# A nanobody against Topoisomerase I damage affected protein 2 from Triparma

Target sequence: MPPSSSAPDNSSCYNFPALIDFAESVIQDSIVNTLEGKEYDDKRVSTQTNSINSDISKQLSASCPNFKYLVSTLIVKTSEDKPANIVQSVGGTWTEGCDGVVDLTWESESMSCVVTVIGVLQ

Starting nanobody, numbered sequentially along the chain: QVQLVESGGGLVQAGGSLRLSCAASGRTSIINLTGWFRQAPGKEREFVAAINKIGDSTYYADSVKGRFTISRDNAKNTVYLQMNSLKPEDTAVYYCAASNLYGSSVSRERFYNYWGQGTQVTVSS

All structures and binding outcomes here came from computation, and none was measured.

## CDR3 against the target helix and strand

The Asn100Leu/Ser104Asn/Arg110Tyr mutant was predicted to grip the target far less tightly than the starting sequence, which remained the parent. In the parent, binder Asn100 hydrogen-bonded to the backbone of target strand residue Glu107, while Ser104 and Arg110 bonded to Glu24 and Ser25 on the target helix. The mutant could not be placed reliably, so the harm could not be traced to one mutation.

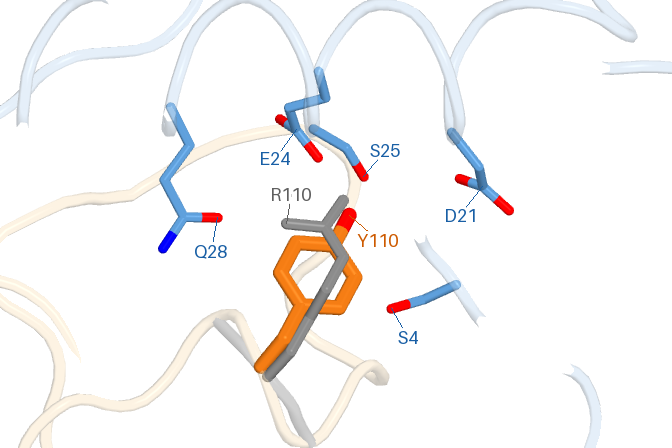
Arg110Tyr, laid onto the parent's pose near target Glu24, Ser25 and Gln28, with the old side chain gray, the new one orange and target residues blue. Each close-up shows one of several predicted models, with close polar atoms joined by dashes; the text goes by what most predictions agree on, which may be fewer bonds.

Given Ser104Ile/Phe111Tyr, the model expected greatly diminished binding. Binder Ser104 had bonded through its backbone to target Glu24, and Phe111 had rested against target Leu104. No dependable pose emerged, but a branched hydrocarbon beside an acid and a hydroxyl beside a leucine were both plausible mismatches.

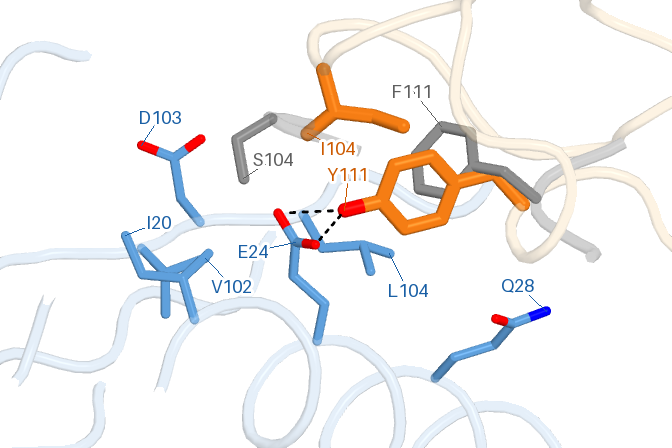
Phe111Tyr and Ser104Ile with target Ile20, Glu24, Gln28 and Leu104.

Introducing Asn100Arg/Arg108Pro led to much looser predicted binding, with the binder's position left uncertain. The mutations replaced the asparagine that held target Glu107 and the arginine that formed a salt bridge with target Asp21. Proline cannot make that bridge, and it may also have distorted CDR3.

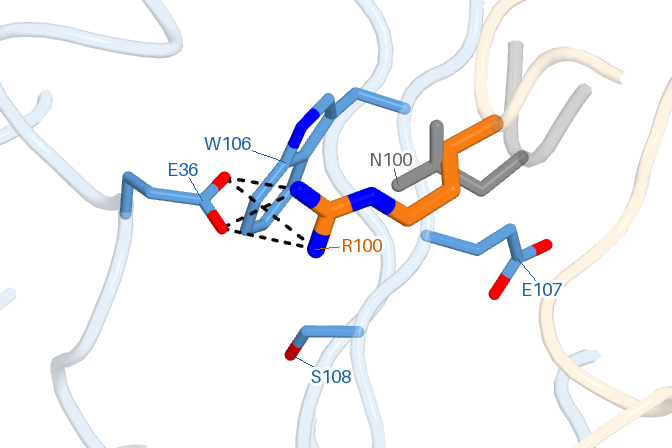
Asn100Arg with target Glu36, Trp106, Glu107 and Ser108.

Against the target, Gly103Asn/Ser105Lys/Arg110His made for a far worse binder in the prediction. Binder Gly103 had only grazed the target, but Ser105 had hydrogen-bonded to target Asp21 and Glu24, and Arg110 to Ser25. Although lysine complements acids in charge, it may have been too long for the serine's place. Without a trustworthy pose, this stayed conjecture.

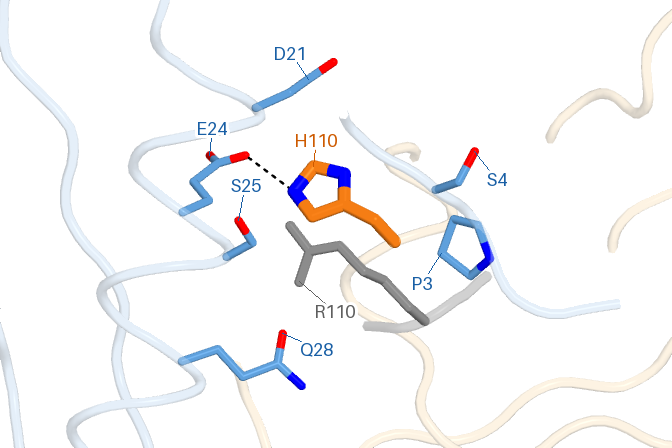
Arg110His with target Asp21, Glu24, Ser25 and Gln28.

The Gly103Trp/Ser104Arg/Arg110Asn form was modelled as holding the target far less tightly. It put bulky side chains at two small binder positions next to target Glu24 and shortened the residue that had reached target Ser25. Crowding was a possible cause, though the model settled on no clear arrangement.

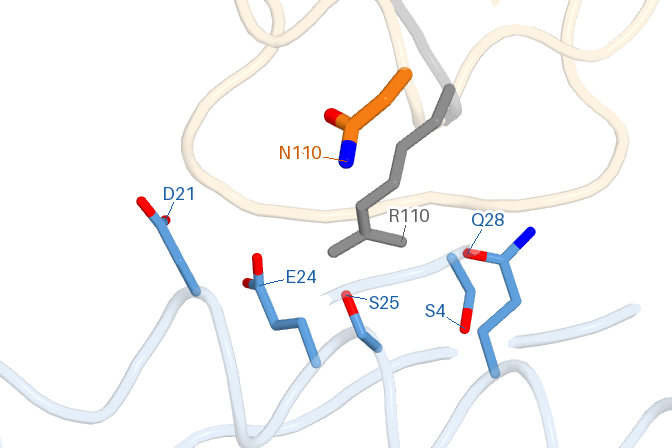
Arg110Asn with target Asp21, Glu24, Ser25 and Gln28.

For Tyr102Arg/Gly103Arg, the model expected sharply diminished binding and again gave no reliable placement. Binder Tyr102 had paired backbone to backbone with target Thr105, and Gly103 had lain near target Glu24, Asp103 and Leu104. Extra positive charge was apparently not enough on this acidic surface, perhaps because two long side chains disturbed the strand pairing. The starting sequence was still the parent.

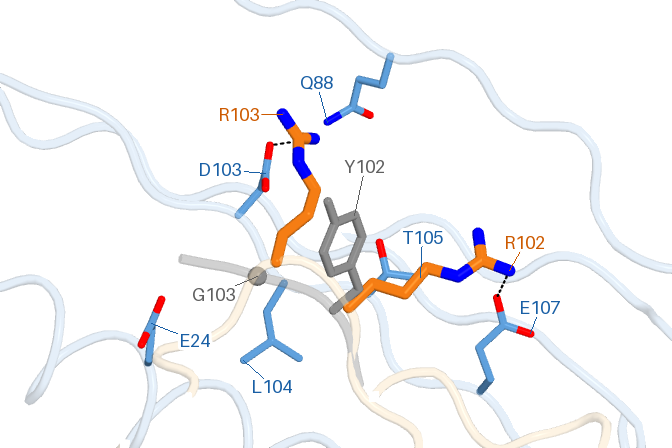
Tyr102Arg and Gly103Arg with target Glu24, Asp103, Leu104 and Thr105.

## CDR1 and CDR3 across the target loops, strand and helix

With Ser29Tyr/Asn113Lys introduced, predicted binding was tighter, and this mutant became the parent sequence. In CDR1, Ser29 had hydrogen-bonded to target Glu80. The larger tyrosine lay against target loop residues Ser79, Glu80 and Glu109 and bonded to the Glu109 backbone. In CDR3, Asn113 had made no lasting contact, whereas lysine formed a salt bridge with target Glu36. Binder Ser104 also gained a hydrogen bond to target Glu24. Either mutation could have supplied the benefit.

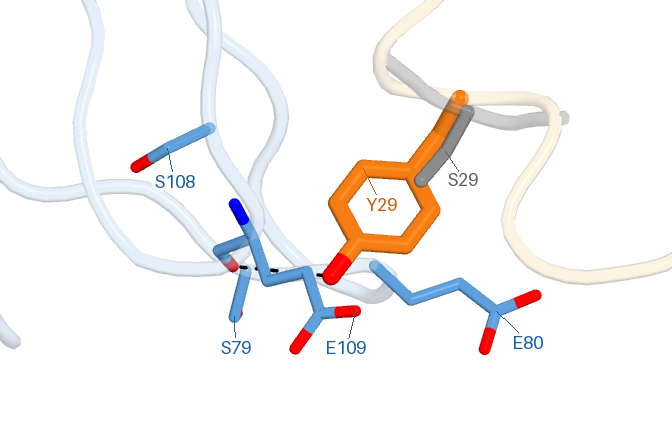
Ser29Tyr with target Ser79, Glu80, Ser108 and Glu109.

Tyr29Ser/Arg110Tyr made for a worse predicted binder than the new parent. Binder position 29 gave up its broad loop contact and returned to bonding with target Glu80. Arg110 had touched target Pro2 and hydrogen-bonded to Ser25 and Gln28, but tyrosine only skimmed the helix. Binder Ser105 also lost its bond to target Asp21. Both CDR loops thus shed contacts, and both may have contributed.

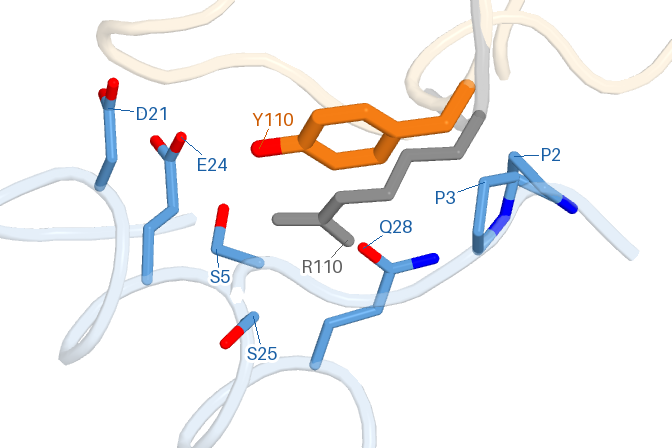
Arg110Tyr with target Pro2, Glu24, Ser25 and Gln28.

The Tyr29Ser/Leu101Ile mutant was computed to grip far less tightly. Binder Ser29 again traded the tyrosine's packing for a bond to target Glu80. Ile101 touched the same target residues as leucine had, Gln28, Leu104 and Trp106, yet binder Arg108 lost its salt bridge to target Asp21. Branching close to the backbone may have shifted CDR3, but the contacts did not fully explain so large a drop.

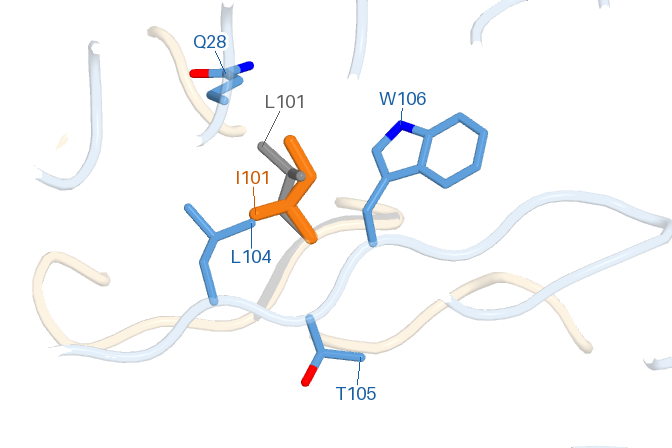
Leu101Ile with target Gln28, Leu104, Thr105 and Trp106.

Given Tyr29Ser/Asn32Leu/Gly103Val, the model expected improved binding, and all three mutations passed into the parent sequence. Binder Leu32 kept the asparagine's contact with target Glu107 and extended it to Thr105. Val103 nestled against target Glu24 and Leu104, which glycine had scarcely reached, and binder Phe111 gained contact with target Ser25. The added nonpolar packing probably outweighed the loss of the Tyr29 contacts and of the bond from binder Ser105 to target Asp21, although the shares of leucine and valine could not be separated.

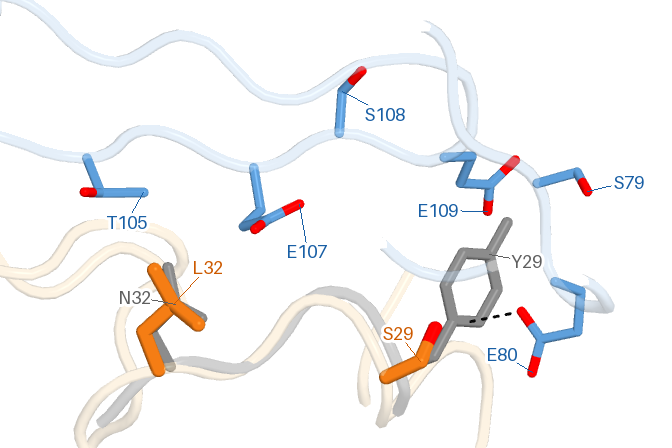
Tyr29Ser and Asn32Leu with target Glu80, Thr105, Glu107 and Glu109.

Introducing Leu101Val/Lys113Asp left predicted binding about steady, and the parent was kept. Binder Leu101 had leaned on target Gln28 and Trp106, while the shorter valine touched Leu104 instead. Asp113 lost the salt bridge to target Glu36, as expected of like charges. Binder Ser104 and Phe111 each lost a helix contact, but Arg108 gained interactions with target Asp21, Glu24 and Ser25. These gains may have offset the losses, and the Glu36 bridge appeared dispensable in this setting.

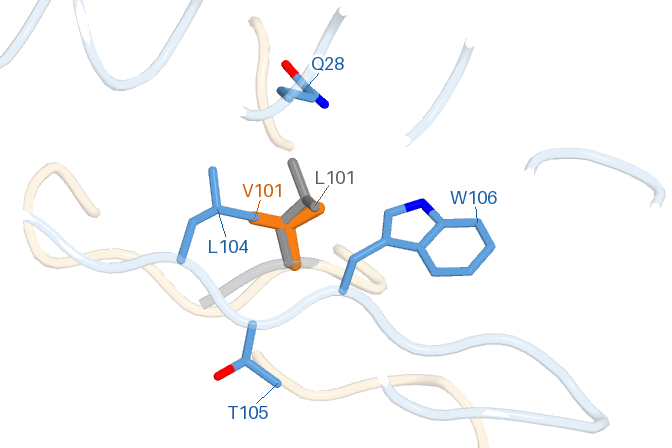
Leu101Val with target Gln28, Leu104, Thr105 and Trp106.

Against the target, Arg27Ser/Ser29Tyr made for a better predicted binder, which became the parent sequence. Binder Ser27 replaced the arginine's salt bridge to target Glu109 with a hydrogen bond and stayed in close contact. Tyr29 again covered target Ser79, Glu80 and Glu109 and bonded to the Glu109 backbone. The backbone of binder Gln1, in the framework, now bonded to Glu109 too. Tyr29 had appeared in an earlier gain, which suggested that it helped, but it was never tested alone.

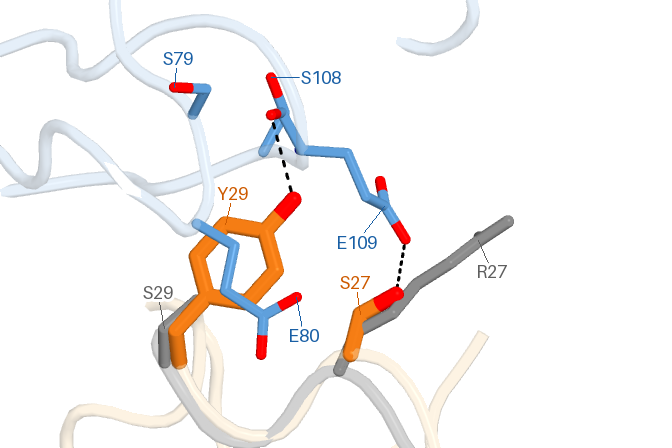
Ser29Tyr and Arg27Ser with target Ser79, Glu80, Ser108 and Glu109.

## The target strand and adjoining helix face

The Tyr29Ser/Ile30Thr/Leu101Thr form was predicted to hold the target less tightly. Besides losing the tyrosine's packing, the binder lost the contact of position 30 with target Glu107, keeping those with Ser108 and Glu109. Thr101 hydrogen-bonded to target Gln28 and touched Leu104, but no longer reached Trp106. Binder Arg108 gained helix bonds, while Gln1, Asn100 and Ser104 each lost a contact. Smaller, more polar residues seemed to cover this surface less well.

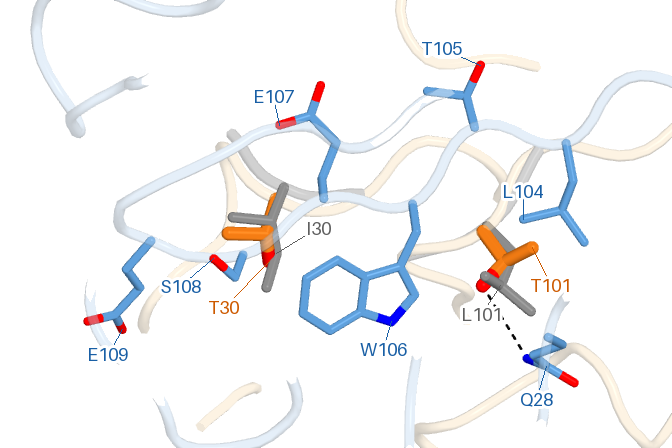
Leu101Thr and Ile30Thr with target Gln28, Trp106, Glu107 and Glu109.

Given Leu32His/Phe111Lys, the model expected diminished binding. Binder His32 added a hydrogen bond to target Glu107 but gave up the leucine's contact with Thr105. Phe111 had spread over target Glu24, Ser25 and Gln28, whereas lysine offered only a hydrogen bond to Gln28. Binder Val103 also slipped off target Glu24. The new polar bonds apparently did not repay the lost packing.

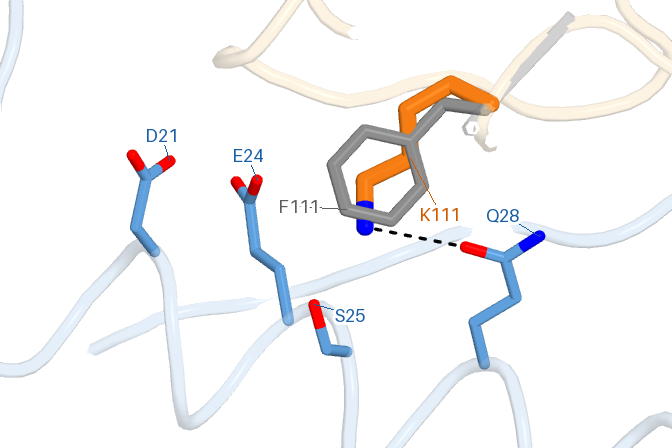
Phe111Lys with target Asp21, Glu24, Ser25 and Gln28.

With Ile30Leu/Arg110Glu introduced, the modelled binding was looser. Binder Leu30 met target Glu107, Ser108 and Glu109, as isoleucine had. In this parent, Arg110 hydrogen-bonded to target Ser25 and Gln28 and formed a salt bridge with Asp29. Glutamate held none of these, which made charge reversal beside an acidic helix the likelier cause. Binder Arg108 also exchanged its salt bridge with target Asp21 for hydrogen bonds, and Ser27 lost its packing on target Glu109.

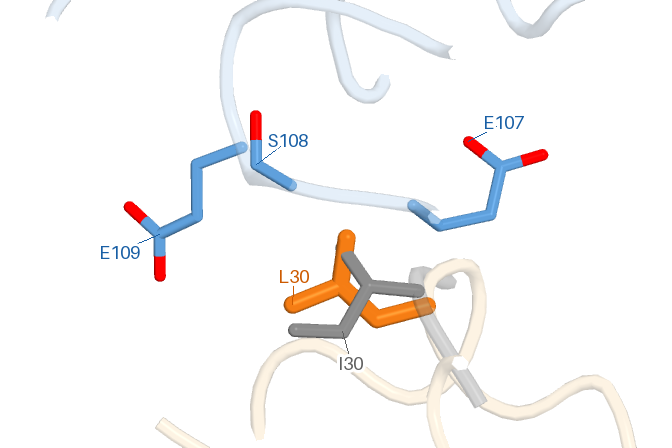
Ile30Leu with target Glu107, Ser108 and Glu109.

Tyr102Phe/Arg110Ala made for a worse binder in the model, so the parent stood. Binder Phe102 preserved the backbone pairing with target Thr105, which does not involve the hydroxyl. Ala110 merely brushed target Gln28, and Arg108 again swapped its salt bridge with target Asp21 for hydrogen bonds. Removing the arginine at 110 thus seemed costly even without introducing a negative charge.

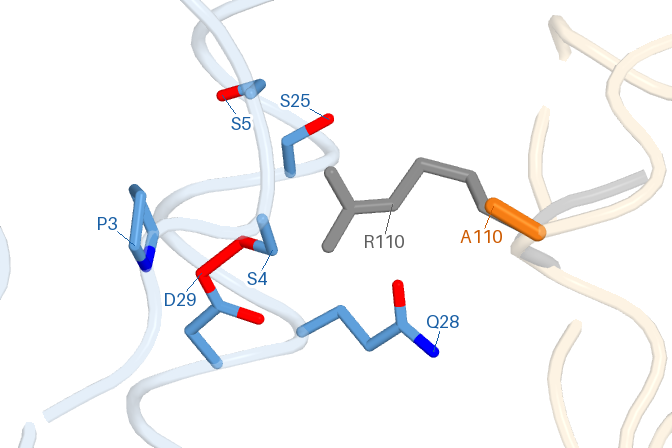
Arg110Ala with target Ser25, Gln28 and Asp29.

## The whole interface

The best design carried Arg27Ser/Ser29Tyr/Asn32Leu/Gly103Val/Asn113Lys. It was predicted to bind far better than the starting nanobody, and its interface was modelled with confidence.

Final sequence: QVQLVESGGGLVQAGGSLRLSCAASGSTYIILLTGWFRQAPGKEREFVAAINKIGDSTYYADSVKGRFTISRDNAKNTVYLQMNSLKPEDTAVYYCAASNLYVSSVSRERFYKYWGQGTQVTVSS

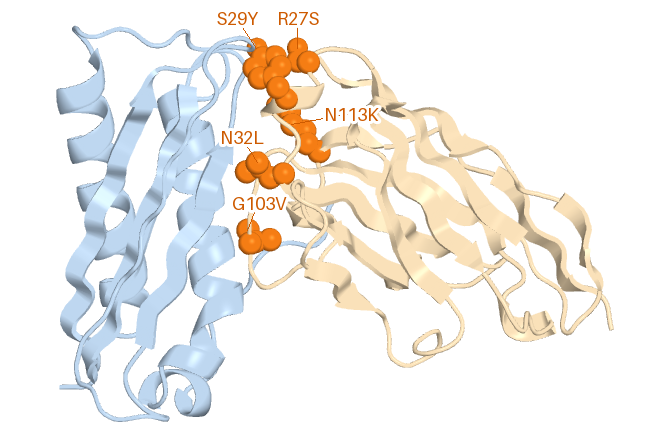
The final complex, with the target pale blue, the binder pale orange and side chains that differ from the start as orange spheres.

Along the target strand, the predictions favored backbone pairing from binder Asn100 and Tyr102 to target Glu107 and Thr105, flanked by mid-sized nonpolar side chains: Ile30, Leu32, Leu101 and Val103. At the target loops around Glu80 and Glu109, they favored tyrosine at binder position 29, with serine sufficing at 27.

On the acidic target helix, the favored binder had small hydrogen-bonding serines at 104 and 105 for Glu24, an aromatic ring at 111, and arginines at 108 and 110 for Asp21 and Asp29. Binder Lys113 reached target Glu36 but seemed less essential.

The predictions argued against replacing binder Arg110, since every mutant lacking it fared worse. They also disfavored crowding positions 103 to 105 with large side chains, even positive ones, and trading nonpolar packing for isolated hydrogen bonds. Because every mutant combined mutations, these preferences remained inferences for any single position.